User: What surface does this antibody Fv cover on its target, a RelE/ParE family toxin from Acidobacteriota?

Target: MRVVFSSAAERDVKRALDFYLDEAGAEVADDFIDCLEAKLDRIKTNPEIYRVVAKDLRRAELDRYPYSIVYRIVNKSLIRVTTVRHHKQHPDFGLRR

Starting Fv: VH: EVQLVESGGGLVQPDGSLRLSCAVSGYTFKSKYYMNWIRQTPGKGLEWVASVYSDGDTYYNPSVKGRITISRDGSKNTFYLQMNSLRAEDTAVYYCAKFPSHRLLYSFSVWGQGTLVTVSS VL: DIQLTQSPSSLSASVGDRVTITCRASKSVLKNWYDLLNWYQQKPGRAPKLLIYAASHLQSGVPSRFSGSGSGTDFTLTISSLQPEDFATYYCQQGYDLPITFGQGTKVEIK

The predicted pose of the binder on its target:
């Protein structure tokens, strides 16, 4: 099972990393990535463990950070991450609408 | 505040041996970290020499392969560079340096003051 | 091995000038959302000092007249208004792959 990030999801991760680098330091940014990868591994092992929240999109919350991975199962070998979003920055156009 | 202090440099004859030390203060080592040695000569500039990862894995520049060993004191906070079979081209200022990150950033954010090694020909 | 080629090798400039130094990598240094290209300042008799990490991020305590830009293989260090204390040699360094390598340096002299 392979995971790919959309361009928007790549920018979301970089924005979060830049925030933690600036506000908390490199060790916290490392831990954010560890947490993100741990959740992605859970999704790769069982892609359907998190139920659909909108259309064909699923949402997995990170354990130690207020961020969620929003993804879809493209086929039996491919998962696409569409966004990585902060829970409380604003109402999300896609998931809540 | 992290500080690194090198020591053990000096004059040594060709084919001799020397052990450099890097004393670390102001930092509590976690389970995941790197420590590094970099050297500098007027002719060749800055050259990465060796790194050690917290699990004990070591990495060496091919230019020093087989002659240099990086290690850590079991009581922590001190790192060593054992240099054997020294040659004239090993004459340099040796720095220890630290990455701020174990997976994202491989920049040398903290440096010691350096220690001079002179291999007389 | 990744070669880093700096240009120019040396330059002379006046106080207040805008100075640019380039670093070209023989291969892309993008890994894990960051271009792993760093810039250092070194004054005679002293250890290098990190100025810019990950191509464009200003290290804490470094004056804002220093900036970095570029991606992939082509990178630039800019000093927007050269000051007398900026007389030094500048190095780029890649953290993408082993062996870690540095550029040959650019010496900046103040007229």
């Amino acid at each position: 099972m392979r995971v790919v990030f959309s361009s928007a999801a790549e920018r979301d991760v970089k924005r979060a990393l830049d925030f933690y680098l600036d506000e908390a330091g490199a060790e916290v940014a490392d831990d954010f990535i560890d947490c993100l990868e741990a959740k992605l591994d859970r999704i790769k092992t069982n892609p359907e463990i998190y139920r659909v929240v909108a259309k064909d999109l699923r949402r997995a919350e990170l354990d130690r950070y207020p961020y969620s991975i929003v993804y879809r199962i493209v086929n039996k070998s491919l998962i696409r991450v569409t966004t990585v979003r902060h829970h409380k920055q604003h109402p999300d156009f896609g998931l809540r609408r | 505040e992290v500080q690194l202090v090198e020591s053990g440099g000096g004059l040594v004859q060709p084919d001799g041996s020397l052990r450099l030390s890097c004393a670390v203060s102001g930092y509590t080592f976690k389970s995941k970290y790197y420590m590094n040695w970099i050297r500098q000569t007027p002719g060749k500039g800055l050259e990465w020499v060796a790194s050690v990862y917290s699990d004990g894995d070591t990495y060496y520049n091919p230019s020093v392969k087989g002659r240099i060993t990086i290690s850590r004191d079991g009581s922590k906070n001190t790192f060593y560079l054992q240099m054997n079979s020294l040659r004239a081209e090993d004459t340099a200022v040796y720095y220890c340096a630290k990455f701020p990150s174990h997976r994202l950033l491989y920049s040398f954010s903290v440096w010691g003051q350096g220690t001079l090694v002179t291999v007389s020909s | 091995d990744i070669q880093l080629t700096q240009s120019p090798s040396s330059l002379s400039a006046s106080v207040g000038d805008r100075v640019t130094i380039t670093c070209r990598a023989s291969k892309s240094v993008l890994k894990n959302w960051y271009d792993l290209l760093n810039w250092y300042q070194q004054k005679p008799g002293r250890a290098p000092k990190l100025l810019i990490y990950a191509a464009s991020h200003l290290q804490s305590g470094v004056p804002s007249r220093f900036s970095g830009s570029g991606s992939g293989t082509d990178f630039t260090l800019t000093i927007s208004s050269l000051q007398p204390e900026d007389f030094a040699t500048y190095y780029c360094q890649q953290g993408y792959d082993l062996p870690i390598t540095f550029g040959q340096g650019t010496k900046v002299e103040i007229k």

Model: It covers a helical face where acidic E10, D18, E27, D30, D34 and E37 surround nonpolar V13, L17, L21, A26, A29 and I33. Target residues are unprefixed, H: and L: mark the heavy and light chains, and numbering is sequential along each. All structures and outcomes here are computed predictions, with nothing measured in a lab.

User: What does H:R103E+H:L104S+L:W33F do to the starting parent?

Model: H:R103 forms salt bridges with D34 and E37, H:L104 touches A29 and I33, and L:W33 hydrogen-bonds to E10 while covering V13, L17 and I33. Predicted binding is greatly reduced. No reliable pose emerges, but charge repulsion and lost nonpolar contact are plausible causes.

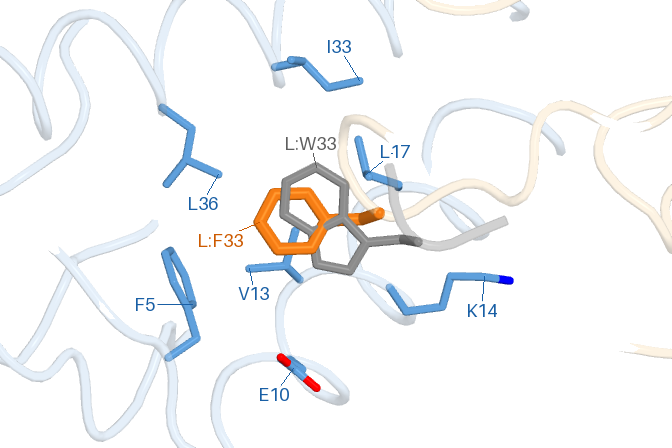
L:W33F is shown near E10, V13, L17 and I33, with the old side chain gray, the new one orange and target residues blue. Here and below, any dashes link polar atoms that lie close in one sampled model; the discussion ignores those that don't recur across predictions.

User: What about H:R103Y+L:W33T?

Model: These replace the same salt-bridging arginine and broad tryptophan ring. The pair scores far below the parent. The pose is again uncertain; losing the charge, the ring or both could be responsible.

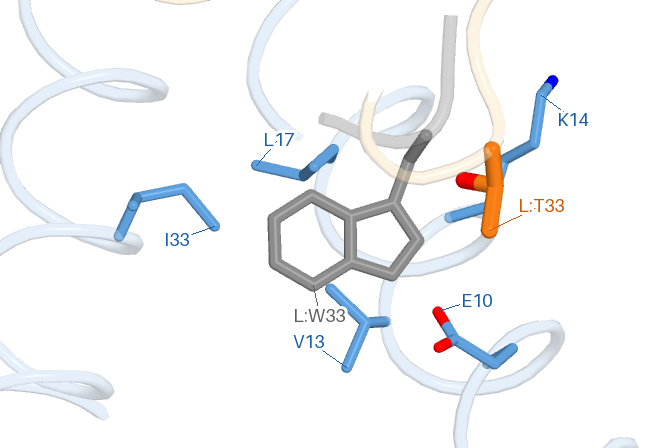
L:W33T is laid onto the parent's pose beside E10, V13, L17 and I33.

User: And H:P100F+H:S101A+L:Y53F?

Model: H:P100 rests against A26, H:S101 hydrogen-bonds to D30, and framework residue L:Y53 grazes L21. The step is predicted to be very damaging. Both new heavy-chain residues touch A26 and L:F53 meets L21, but alanine cannot bond to D30, and the H:Y27 bond to E27 disappears too. Those polar losses may outweigh the added packing.

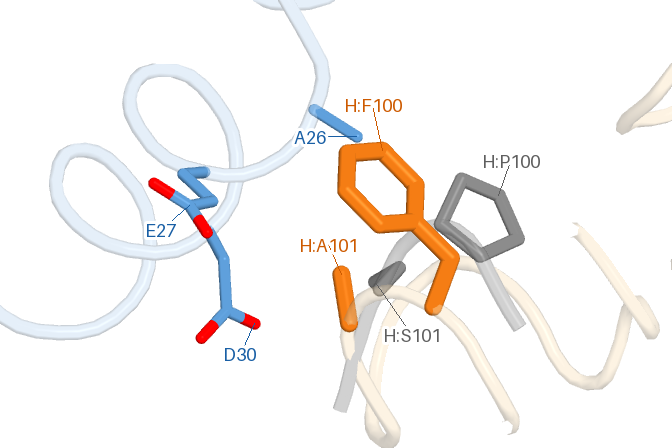
H:S101A and H:P100F appear with A26, E27 and D30.

User: How does H:Y53G+H:P100M+H:S101T fare?

Model: H:Y53 has no steady target contact, while the other two meet A26 and D30. This comes out behind in the prediction. H:M100 keeps the A26 contact, and H:T101 touches A26 and D30 without the serine's hydrogen bond. That loss may matter, as might a glycine loosening CDR-H2.

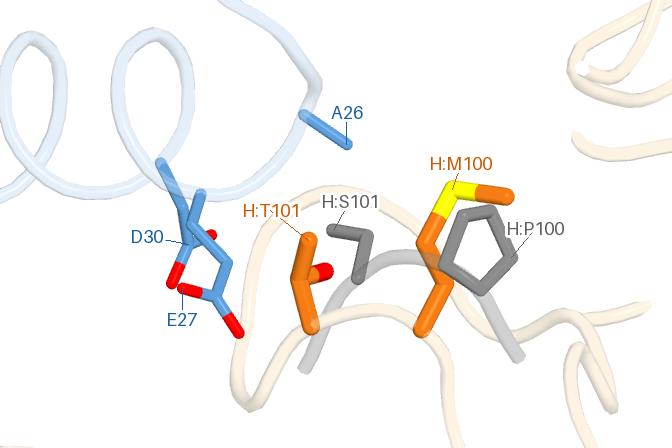
H:S101T and H:P100M are drawn beside A26, E27 and D30.

User: What happens with H:S101T+H:H102D+L:W33F?

Model: H:S101 and the H:H102 backbone both hydrogen-bond to D30, and L:W33 bonds to E10. The combination is predicted to diminish binding. H:T101 and L:F33 still touch the target, but those bonds are gone, and H:D102 puts a negative charge near D30, probably causing repulsion.

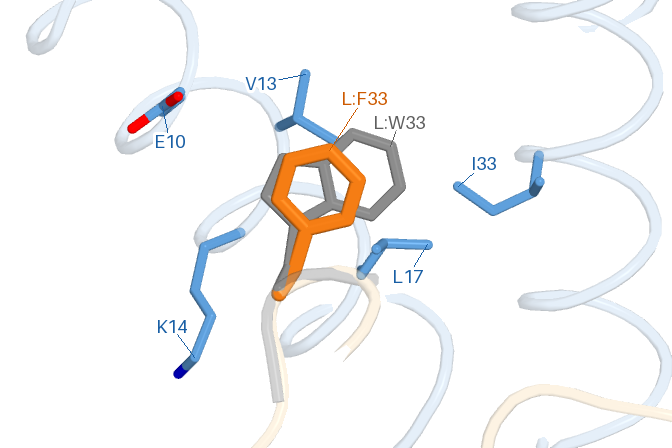
L:W33F is shown with E10, V13, K14, L17 and I33.

User: What of H:H102R+H:R103K+L:H57R?

Model: H:H102 lies against D30, H:R103 pairs with D34 and E37, and L:H57 hydrogen-bonds to D18. Predicted binding is improved, and this becomes the parent. H:R102 adds a salt bridge to D34, H:K103 keeps both of the arginine's, and L:R57 pairs with D18 and D22 while touching L21. Extra positive charge likely suits this acidic face, though no single change can be credited.

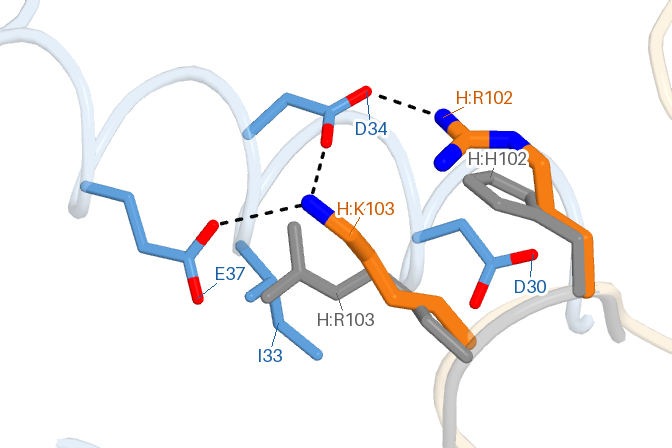
H:R103K and H:H102R appear with D30, I33, D34 and E37.

User: Where does H:L105T+L:Y34A land?

Model: H:L105 only brushes L21 and A26, whereas L:Y34 lies across K14, L17 and L21 and hydrogen-bonds to D18. The variant comes out far behind in the prediction. H:T105 still skims A26, but L:A34 has no lasting contact, so the missing ring is the likelier cause.

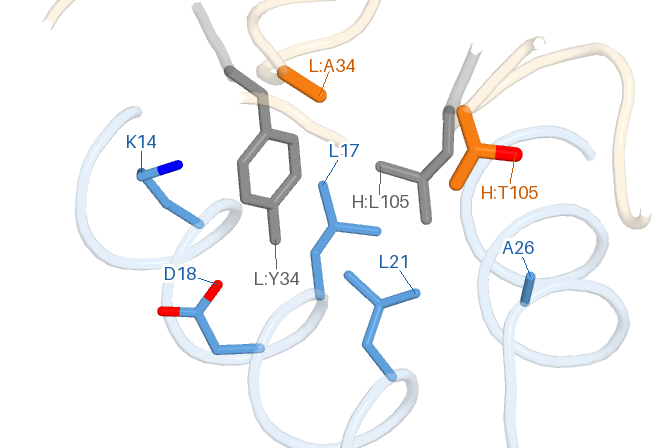
L:Y34A and H:L105T are drawn with K14, L17, D18, L21 and A26.

User: And H:S31D+L:Y34L?

Model: H:S31 makes no steady contact, and L:Y34 is that same ring beside D18. The pair is predicted to be tolerated, and the parent stays. H:D31 remains off the target, while L:L34 retains K14 and L17 without bonding to D18. Compared with alanine, this suggests that nonpolar bulk matters more here than the hydrogen bonds.

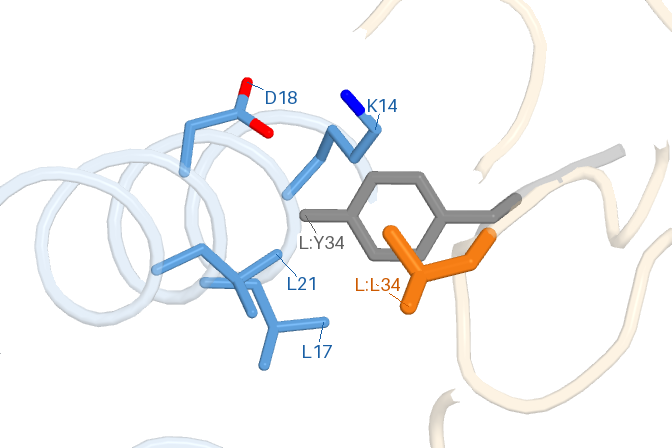
L:Y34L is shown beside K14, L17, D18 and L21.

User: What does H:Y33F+H:L105F do?

Model: H:Y33 has no stable target contact, and H:L105 grazes L21 and A26. This scores below the parent. H:F33 stays clear of the target and H:F105 settles against L21, while H:L104 trades L17 and L21 for A29. The contacts do not clearly explain the drop.

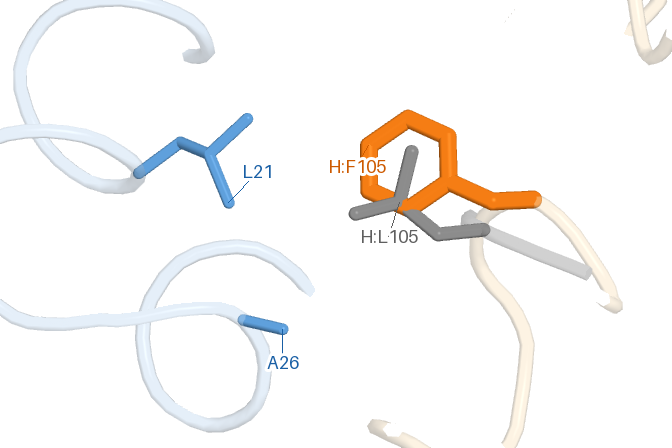
H:L105F appears with L21 and A26.

User: How about H:Y34W+H:P100M?

Model: H:Y34 makes no steady contact, and H:P100 now only skims A26. The step is predicted to be advantageous, and both changes carry forward. H:M100 sits more firmly against A26, H:L104 gains A29, and H:L105 takes over L21 from it. H:W34 stays off the target. CDR-H3 may fit better, but methionine was also in an earlier losing combination, so the credit is unresolved.

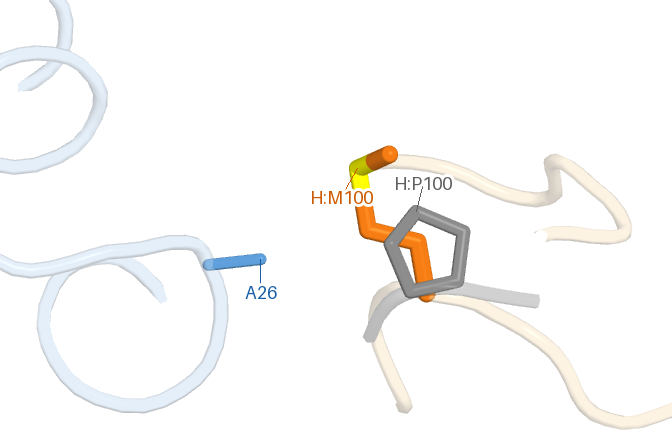
H:P100M is drawn next to A26.

User: What follows from H:M100Y+H:K103D?

Model: H:M100 contacts A26, and H:K103 touches D30 and I33 while pairing with D34 and E37. Predicted binding is reduced. H:Y100 still reaches A26, but H:D103 loses both salt bridges and sits near the like-charged D34. That reversal is the probable cost, despite a new salt bridge from H:K32 to D34.

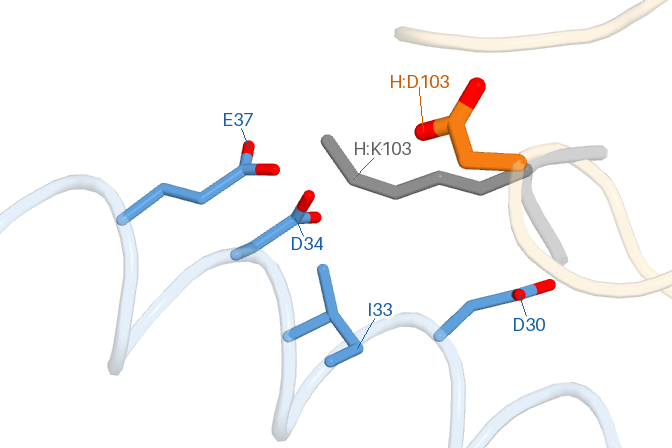
H:K103D is shown with D30, I33, D34 and E37.

User: And H:M100I+H:L104N+L:Y34D?

Model: The old residues cover much of the nonpolar patch: H:M100 on A26, H:L104 on L17, A29 and I33, and L:Y34 on K14, L17 and L21. The variant scores far below the parent. No dependable pose is found. Polar replacements presumably suit this patch poorly, and aspartate could also repel D18.

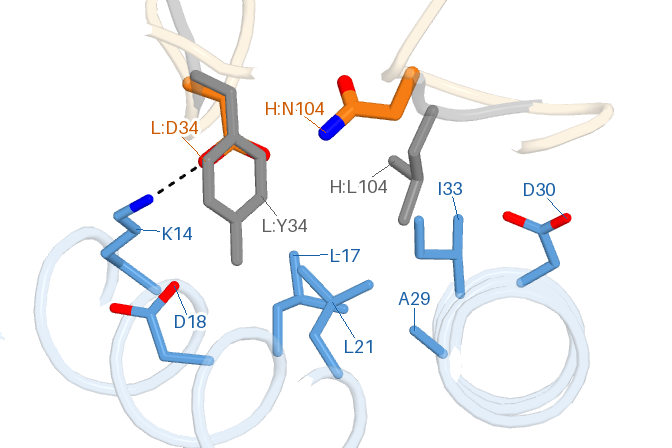
L:Y34D and H:L104N appear with L17, D18, L21, A29 and I33.

User: What about H:L104F+H:L105F+L:R57K?

Model: H:L104 touches L17, A29 and I33 and bonds to D30 through its backbone, H:L105 meets L21, and L:R57 pairs with D18 and D22. This is predicted to be damaging. H:F105 keeps L21, but H:F104 loses A29 and the backbone bond, and L:K57 pairs only with D18. Leucine's shape and arginine's broader charged group may each fit better.

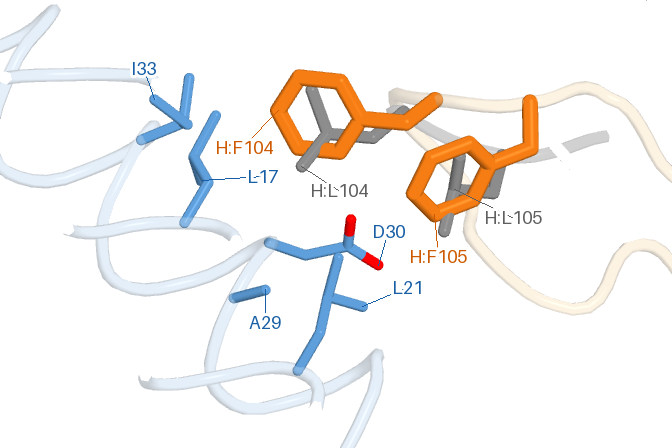
H:L104F and H:L105F are drawn with L17, L21, A29, D30 and I33.

User: How does H:Y59K+H:L105F+L:N32Q compare?

Model: Of these, only H:L105 steadily touches the target, at L21. Predicted binding is essentially unchanged, so the parent is kept. H:F105 holds that contact and the other two still make none, though a few contacts lapse elsewhere. Phenylalanine thus seems acceptable here, and its earlier setbacks may reflect the accompanying changes.

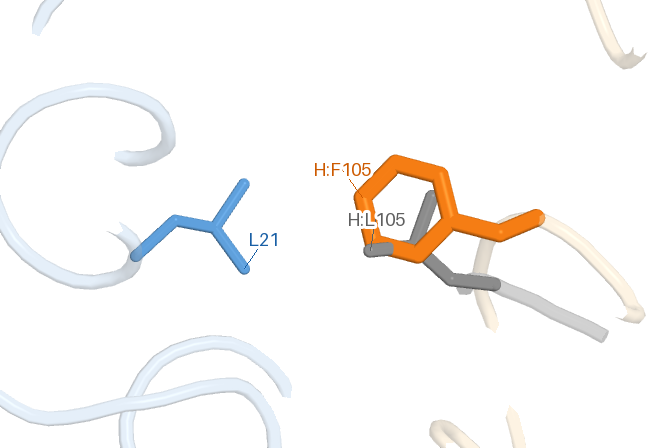
H:L105F is shown against L21.

User: And H:D57N+L:L98I?

Model: Neither H:D57 in CDR-H2 nor L:L98 in CDR-L3 has a lasting target contact. The pair scores about level with the parent, which stays. The replacements also remain off the target, which probably explains the indifference, although H:K30 loses its salt bridge to E27.

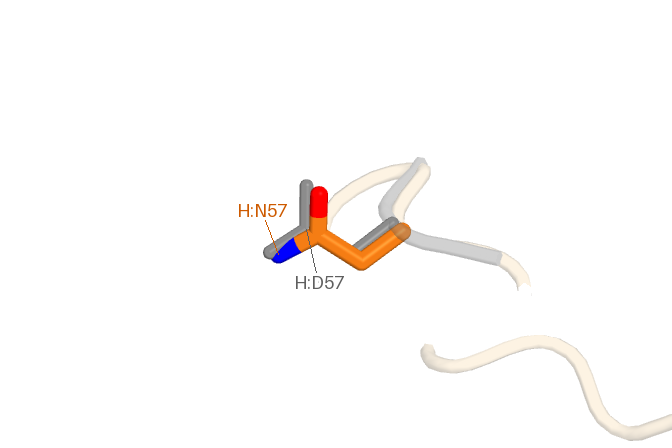
H:D57N is shown, with no target residue close enough to draw.

User: Which design is best overall?

Model: The one carrying H:Y34W+H:P100M+H:H102R+H:R103K+L:H57R. It comes out far ahead of the start in the prediction, with a confidently modelled interface.

Final Fv: VH: EVQLVESGGGLVQPDGSLRLSCAVSGYTFKSKYWMNWIRQTPGKGLEWVASVYSDGDTYYNPSVKGRITISRDGSKNTFYLQMNSLRAEDTAVYYCAKFMSRKLLYSFSVWGQGTLVTVSS VL: DIQLTQSPSSLSASVGDRVTITCRASKSVLKNWYDLLNWYQQKPGRAPKLLIYAASRLQSGVPSRFSGSGSGTDFTLTISSLQPEDFATYYCQQGYDLPITFGQGTKVEIK

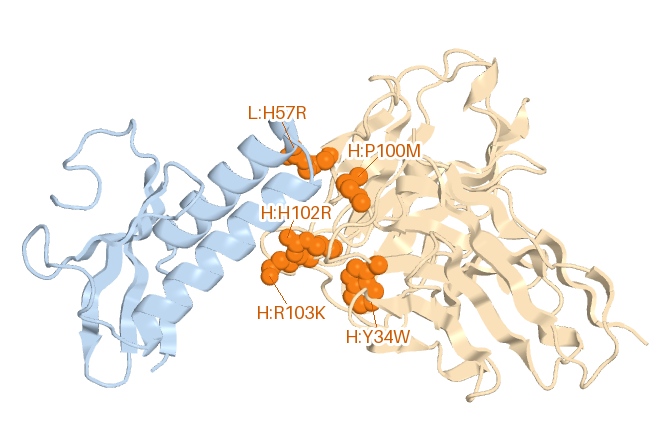
The whole final complex has the target in pale blue, the binder in pale orange and side chains that differ from the start as orange spheres.

User: What does this target want from a binder?

Model: The predictions favor positive charge against the acidic rim: H:R102 and H:K103 toward D34 and E37, and L:R57 toward D18 and D22. They also favor H:S101 hydrogen-bonding to D30.

Over the nonpolar center, they favor H:L104 and L:W33, with tyrosine or leucine at L:34, leucine or possibly phenylalanine at H:105, and perhaps methionine at H:100.

They argue against acidic residues at H:102, H:103 or L:34, and against small or polar replacements at H:104, L:33 or L:34. Since every step combines changes, each preference is an inference.